Target sequence: MVKQKTKTLRTYDEEGFRRRAACLCFRDESEQEILLVSSSRYKDRWIVPGGGIEPSEPPAIAAEREVFEEAGVRGKLGRLIGEFENNDKKHRTSVFAFIVTELLEEWEEKKNLGRKREWFSLSEAKEKLQHQPLQVTYLELLEKKEDKVS
Starting binder sequence: MVSERELERMSKEEAIELFFRLAEEYDLSGFEQEFISLVESGASAEELREYVRAFLKIIERREAAQ

Co-folded model of the target and the binder:
């Protein structure tokens, strides 16, 4: 068997979808404010921090790594909110709740890419994410968490 | 702390014990749910050791950033 190249950092699920992980980074346990990061390609756009799951990397581990690298945060990893499929781009993203306990003054992607971060209310975040409709759906499951009966 | 040589030789039970000890020590209990799912799915000792190896990188990275 020919030895496979080892420099590929992307992983794929059984359906050929690229595996990604992301976090909704909340200011506290009320889950009413989230931290978004600036897009590296379009500096005036905001996105949910996240990225590709690496080989042999569990999804929760990847989610923590991505928010540490992209948003410069430490915190408490929470529940898996859901898995979200982008059929157009062939991505499947595992999205976790994450309670931020520390904002680092310096972090990798601030230094290397000039990446910014900012707090938004849930309604503001939905507005900022309209350029990426799938990411808006990450937030919609939060609203159903405490629905109609209470 | 735990060398790669020590980790490589751990049984399933030893890897499980180490994971929960580290999760408590470093206040990283949020990862317990994913680890428990892996154990309940019948993961091999090597798969559990790989999880612990990735988990240790989180700890090292956070200590280096201080």

The target is a diphosphoinositol-polyphosphate diphosphatase, possibly one domain of it, and the binder is a small helical protein of 66 residues. The structures and binding effects described here are all computed, not measured, and any of them could be wrong.

The site on the target combines a helix, the loop residue P58 just before it, and nearby strands. The helix offers a greasy patch (A60, I61, F68) beside two charged residues, E64 and R65. The strands add R74, G75, K76, L77 and G78, a mix of positive charge, exposed backbone and one more greasy side chain.

The starting binder meets this site with its third and fourth helices. From helix 3, F31 sits against the target's A60, I61, E64 and L77, while E34 touches P58, P59 and A60 and hydrogen-bonds to the backbone of A60. From helix 4, Y51 covers P58 and I61, F55 touches I61, and I58 reaches I61 and E64. Further along, R61 forms a salt bridge with E64 and lies against R65 and F68, and R62 meets R74. This design is the first incumbent, and each trial makes one swap in whichever design is the incumbent at that point.

### Trial 1: G30->W

How does G30->W, on helix 3 of the binder, alter the way it recognises the target?

Recognition worsens, by a large margin in the prediction, so the incumbent stays. Before the swap, G30 only grazes the target's L77. With W30 the model settles on no reliable placement, so no new contacts can be read. Glycine has no side chain and tryptophan has the largest, so a likely reason is that this close spot lacks room for it.

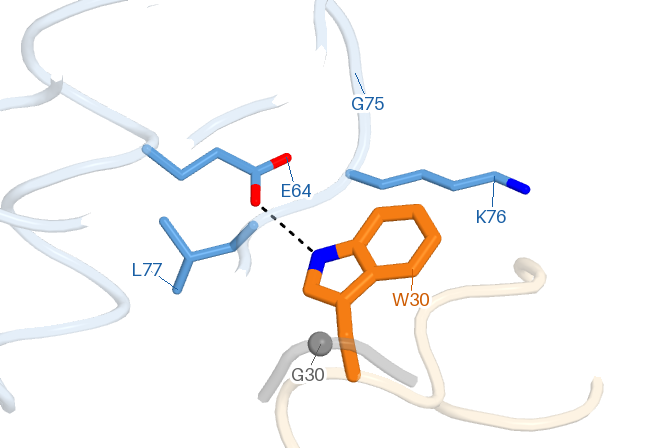
Close-up of G30->W, with the old binder side chain in gray, the new one in orange and the target's E64, G75, K76 and L77 in blue. Here and below, any dashes link polar atoms that lie close in one sampled model; the description keeps to bonds found in a majority of the models.

### Trial 2: R61->K

What does R61->K, on helix 4, do to the binder's affinity for the target?

It is predicted to lower it greatly, and the incumbent is kept. R61 pairs with the target's E64 and also rests on R65 and F68. K61 keeps the positive charge, yet the modelled complex loses any dependable pose. Charge alone is apparently not enough here; arginine's larger, flatter head group may suit the acid and the aromatic ring together.

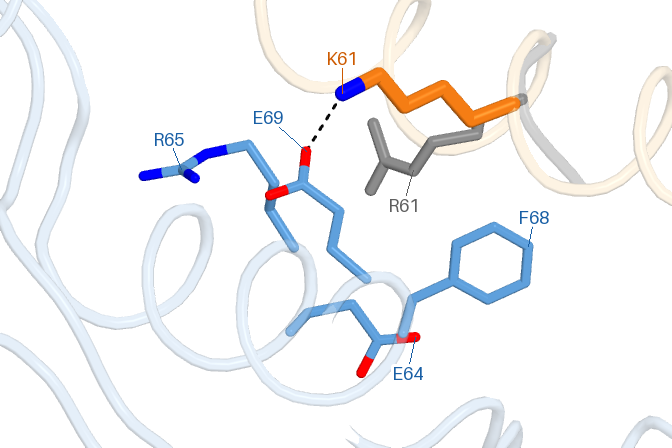
Close-up of R61->K with the target's E64, R65, F68 and E69.

### Trial 3: Y51->R

Would you expect Y51->R, on helix 4, to destabilise the binder–target complex?

Yes, the complex is likely destabilised, and severely, according to the prediction. The incumbent is unchanged. Y51 lies over the target's P58 and I61, both nonpolar. R51 brings a charge and no ring, and its position against the target cannot be trusted. A charged side chain probably suits that greasy pair poorly.

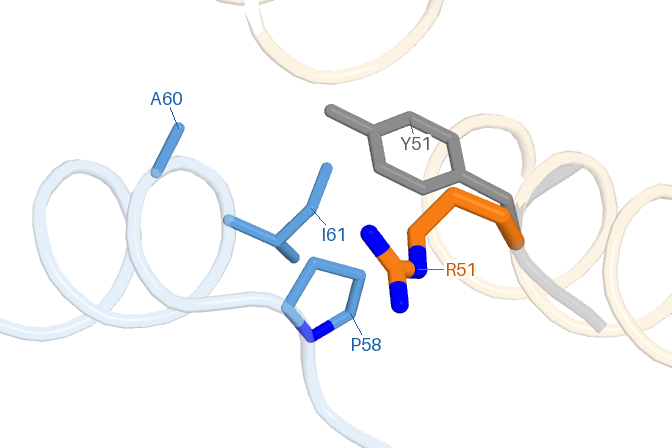
Close-up of Y51->R, the variant laid onto the earlier design's pose, with the target's P58, A60 and I61.

### Trial 4: E34->P

Classify the E34->P variant, changed on helix 3, as affinity-enhancing, affinity-reducing, or neutral toward the target.

Affinity-reducing, strongly so by prediction; the incumbent holds its place. E34 touches the target's P58, P59 and A60, and its side chain hydrogen-bonds to the backbone of A60. P34 has no polar side-chain group to make that bond, which probably contributes to the loss. The model gives no clear view of what replaces it.

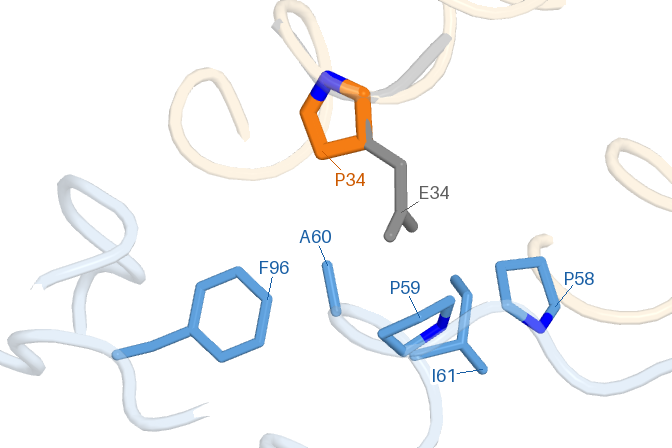
Close-up of E34->P, the variant laid onto the earlier design's pose, with the target's P58, P59, A60, I61 and F96.

### Trial 5: Y51->I

I'm planning to introduce Y51->I, returning to the helix 4 tyrosine. What happens to binding?

Binding is predicted to decrease sharply, so the swap is not carried forward. The tyrosine's partners are again the target's P58 and I61. I51 is greasy, as they are, but the model still finds no dependable arrangement. Since a charged and a greasy replacement both fail, the aromatic ring itself may be what matters.

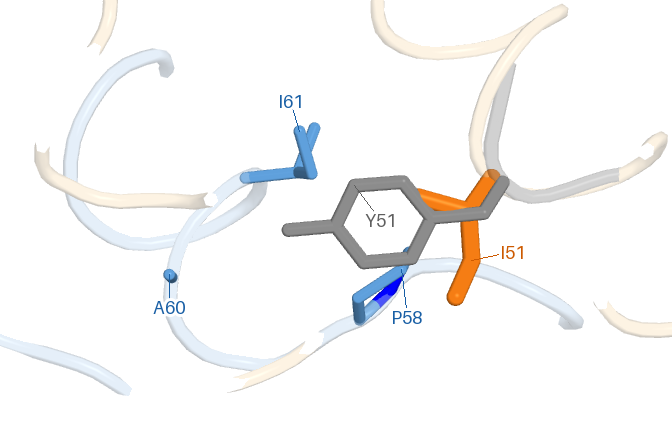
Close-up of Y51->I, the variant laid onto the earlier design's pose, with the target's P58, A60 and I61.

### Trial 6: F31->Y

How does F31->Y, on helix 3, alter the way the binder recognises the target?

Recognition worsens in the prediction, clearly but less drastically than in the trials so far. The incumbent remains. F31 touches the target's A60, I61, E64 and L77; Y31 keeps all of these except E64. Elsewhere, L28 gains K76 and R61 gains a backbone hydrogen bond to R74, while I58 loses I61, R61 loses R65 and R62 loses its backbone bond to R74. The added hydroxyl is perhaps a poor match for mostly greasy surroundings.

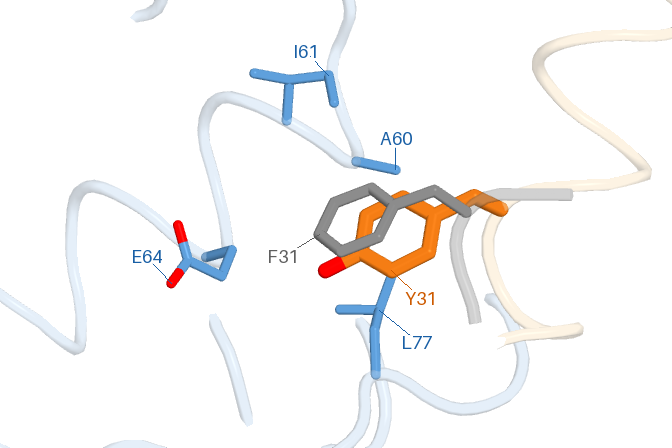
Close-up of F31->Y with the target's A60, I61, E64 and L77.

### Trial 7: F55->S

What does F55->S, on helix 4, do to the binder's affinity for the target?

It lowers it, with a large predicted loss, and the incumbent stands. F55 sits against the target's I61, but S55 hardly reaches it. The change spreads: I58 loses I61, and R61 loses both its salt bridge with E64 and its contact with F68, ending up near the like-charged R65. A54 does gain P58. Serine is small and polar, so it probably cannot replace the phenyl ring's greasy contact.

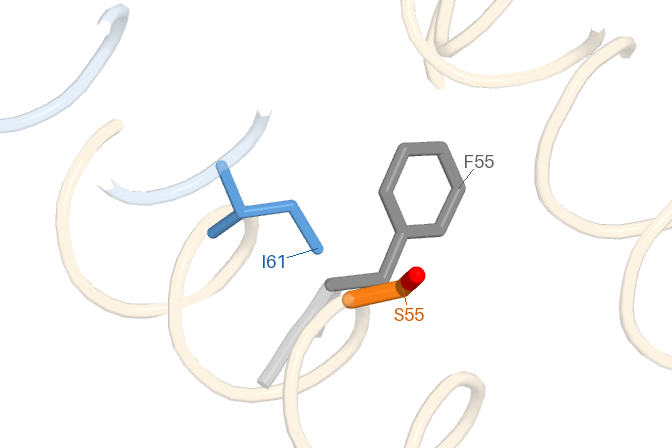
Close-up of F55->S with the target's I61.

### Trial 8: E34->D

Would you expect E34->D, back on helix 3, to destabilise the binder–target complex?

Yes, the complex is likely destabilised, again by a wide predicted margin, and the incumbent is retained. E34 holds the target's P58, P59 and A60, with its side chain bonded to A60's backbone. D34 has the same charge on a shorter side chain, and the modelled pose is no longer dependable. Length seems to matter as well as the acid group.

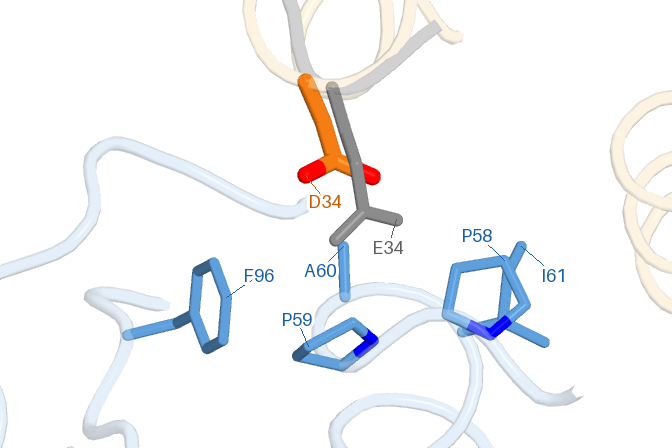
Close-up of E34->D with the target's P58, P59, A60, I61 and F96.

### Trial 9: R61->Y

Classify the R61->Y variant, changed on helix 4, as affinity-enhancing, affinity-reducing, or neutral toward the target.

Affinity-reducing, and heavily so in the prediction; the incumbent carries on. R61 offers the target a positive charge for E64 and contact with R65 and F68. Y61 has a ring that might suit F68 but no charge for E64, and its modelled placement is unreliable. The missing charge is a plausible cause.

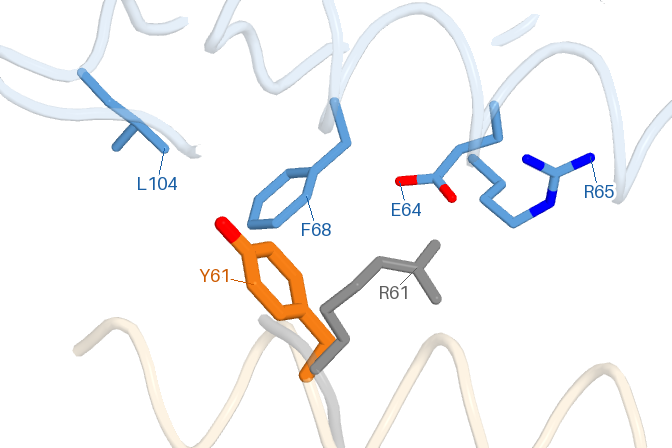
Close-up of R61->Y, the variant laid onto the earlier design's pose, with the target's E64, R65, F68 and L104.

### Trial 10: R62->Q

I'm planning to introduce R62->Q, near the end of helix 4. What happens to binding?

Binding is predicted to increase, and the variant becomes the new incumbent. R62 rests on the target's R74 and bonds to it through its own backbone. Q62 instead uses its side chain to hydrogen-bond to the backbone of G75. Y26 and R61 also gain backbone hydrogen bonds, to K76 and R74 respectively, though R61 loses its contact with R65. Trading a positive charge beside R74 for a neutral polar group probably eases repulsion.

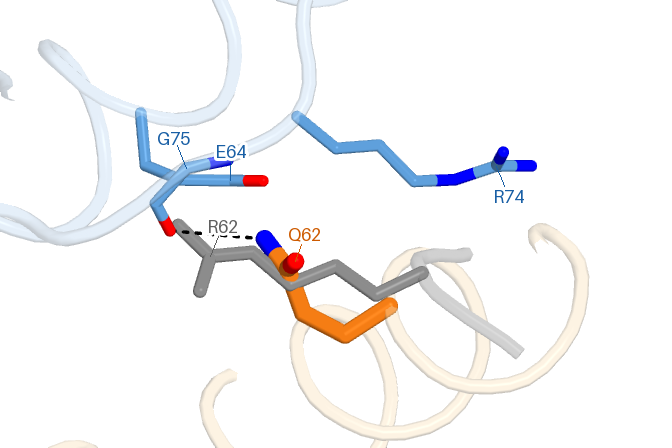
Close-up of R62->Q, the old binder laid onto the new pose, with the target's E64, R74 and G75.

### Trial 11: F55->Y

How does F55->Y, now made in the design carrying Q62, alter the way the binder recognises the target?

Recognition worsens greatly by prediction, so F55 stays in the incumbent. In this design F55 only brushes the target's I61. With Y55 the model cannot place the binder with any confidence. Tyrosine keeps the ring and adds a hydroxyl, so the extra polar group may be unwelcome near I61, though such a light contact makes the size of the loss hard to explain.

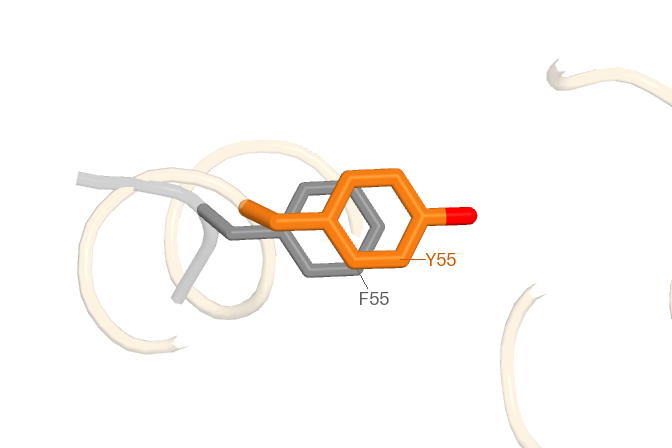
Close-up of F55->Y, with no target residue close enough to be drawn.

### Trial 12: E50->K

What does E50->K, on helix 4, do to the binder's affinity for the target?

It is predicted to lower it by a large amount, and the incumbent is not replaced. E50 has no lasting contact with the target, and K50 comes only marginally near S56. The swap reverses a charge, but the contacts do not show why that should cost so much.

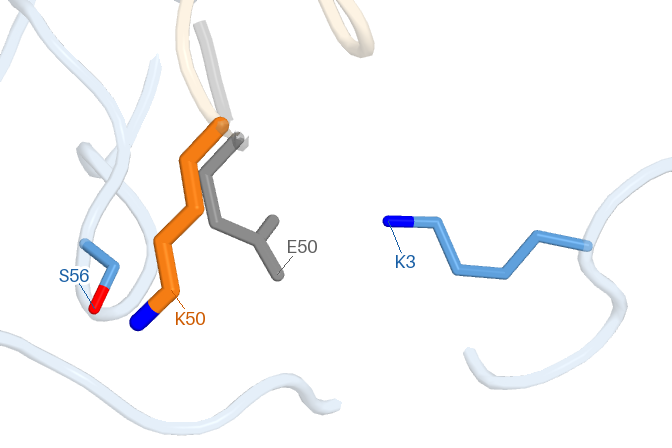
Close-up of E50->K with the target's K3 and S56.

### Trial 13: E34->P

Would you expect E34->P, this time alongside Q62, to destabilise the binder–target complex?

Yes, the complex is likely destabilised, with a large predicted effect, and the incumbent keeps E34. As in the starting design, E34 touches the target's P58, P59 and A60 and bonds to A60's backbone. P34 again leaves no trustworthy pose. The improved neighbour at position 62 does not appear to make up for the missing acid.

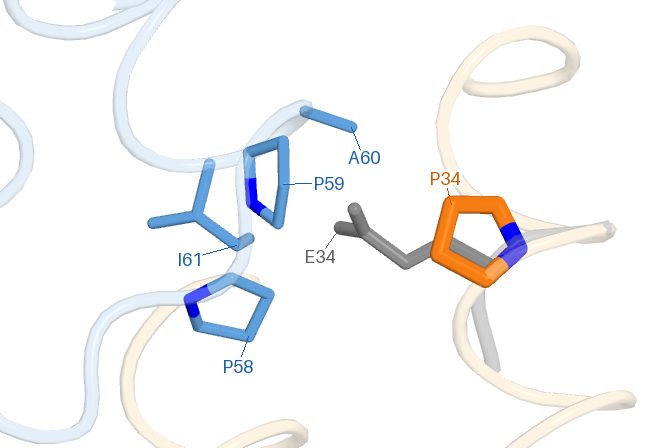
Close-up of E34->P, the variant laid onto the earlier design's pose, with the target's P58, P59, A60 and I61.

### Trial 14: R61->M

Classify the R61->M variant, changed on helix 4, as affinity-enhancing, affinity-reducing, or neutral toward the target.

Affinity-reducing, by a large predicted margin, and the incumbent is untouched. M61 keeps the contact with the target's F68 and the backbone hydrogen bond to R74. What disappears is the salt bridge with E64, because methionine carries no charge. That makes the salt bridge the likeliest source of the loss.

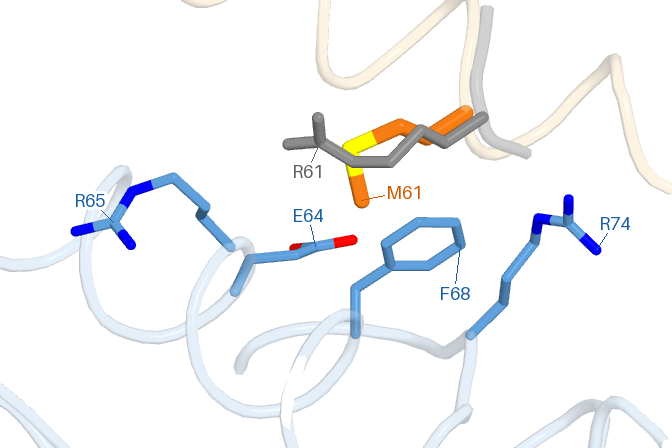
Close-up of R61->M with the target's E64, R65, F68 and R74.

### Trial 15: I58->V

I'm planning to introduce I58->V, in the middle of the helix 4 contact surface. What happens to binding?

Binding increases in the prediction, and this variant takes over as the incumbent. V58 touches the same target residues as I58 did, I61 and E64. Nearby, R61 now also rests on E64 and R65. Valine is slightly smaller and just as greasy, so it may let the neighbouring arginine settle more closely.

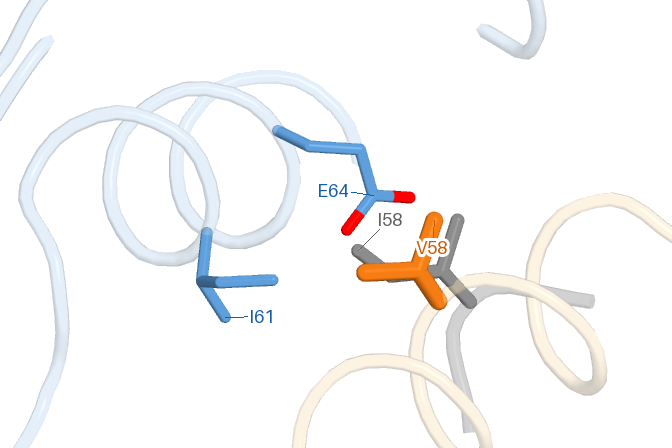
Close-up of I58->V with the target's I61 and E64.

### Trial 16: G30->A

How does G30->A, on helix 3, alter the way the binder recognises the target?

Recognition worsens, with a large predicted drop, and the incumbent keeps its glycine. G30 only skims the target's L77 and G78, whereas A30 presses against both. More contact does not help here. Even one added methyl group may be too much in so tight a space.

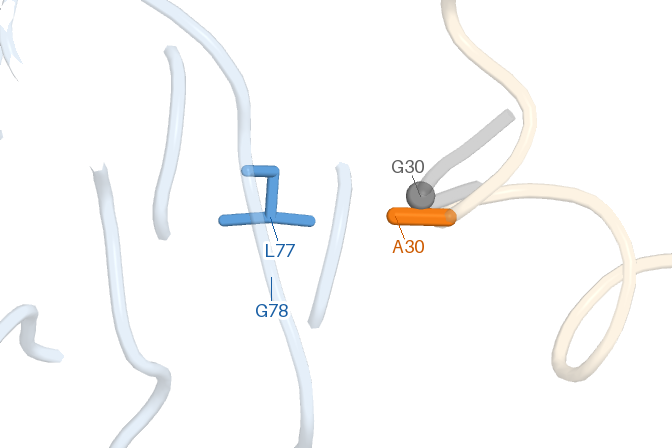
Close-up of G30->A with the target's L77 and G78.

### Trial 17: S41->G

What does S41->G, on helix 3, do to the binder's affinity for the target?

Nothing meaningful; affinity is predicted to hold steady, and the incumbent is kept as it was. Neither S41 nor G41 has a lasting contact with the target, which fits the lack of effect.

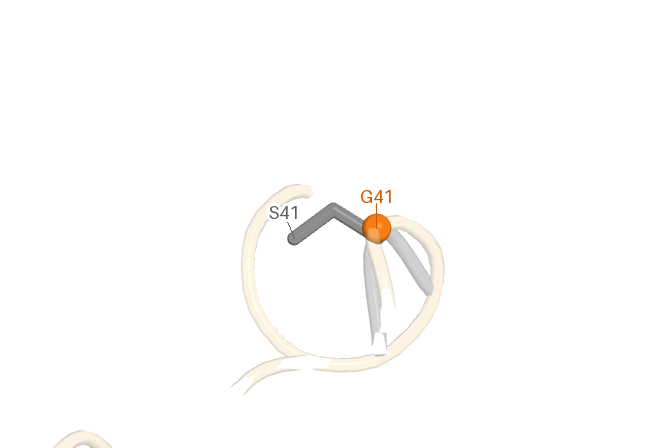
Close-up of S41->G, with no target residue close enough to be drawn.

### The resulting design

The overall best is the incumbent from trial 15, which differs from the start by R62->Q and I58->V.

Final binder sequence: MVSERELERMSKEEAIELFFRLAEEYDLSGFEQEFISLVESGASAEELREYVRAFLKVIERQEAAQ

It is predicted to bind far better than the starting design, and its modelled interface is confident. Q62 now hydrogen-bonds to the target's E64 as well as to the backbone of G75, and D27 forms a salt bridge and a backbone hydrogen bond with K76.

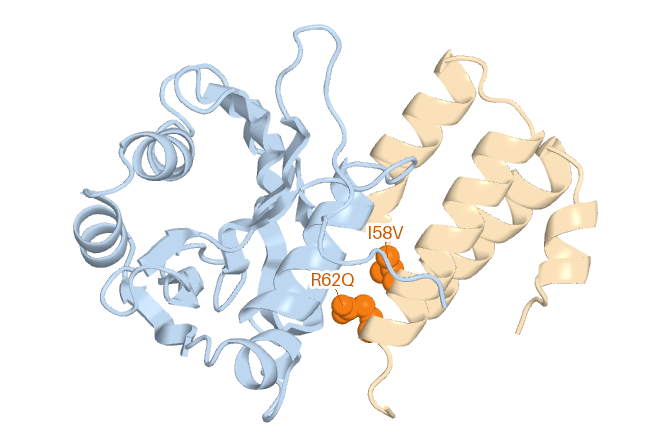
The whole final complex, with the target in pale blue, the binder in pale orange and the side chains that differ from the start as orange spheres.

### What this target wants from a binder

The predictions favor a greasy, partly aromatic surface over the target's P58, A60, I61 and L77, framed by a few exact polar contacts. F31 and F55 do best as plain phenylalanine, since adding a hydroxyl at either is predicted to hurt. Y51 should stay aromatic, as neither a charged nor a greasy substitute serves. Position 58 needs a compact greasy side chain, with valine preferred over isoleucine.

Among the polar positions, E34 needs an acid with glutamate's reach to meet the backbone of A60. R61 needs to be arginine: lysine, tyrosine and methionine all fare far worse, and the methionine result points to the salt bridge with E64. At position 62, neutral glutamine is favored over arginine beside the positively charged R74.

What to avoid is bulk at G30, even a methyl group, and a positive charge at E50, although the reason for the latter is unclear. S41, away from the interface, tolerates glycine without apparent gain.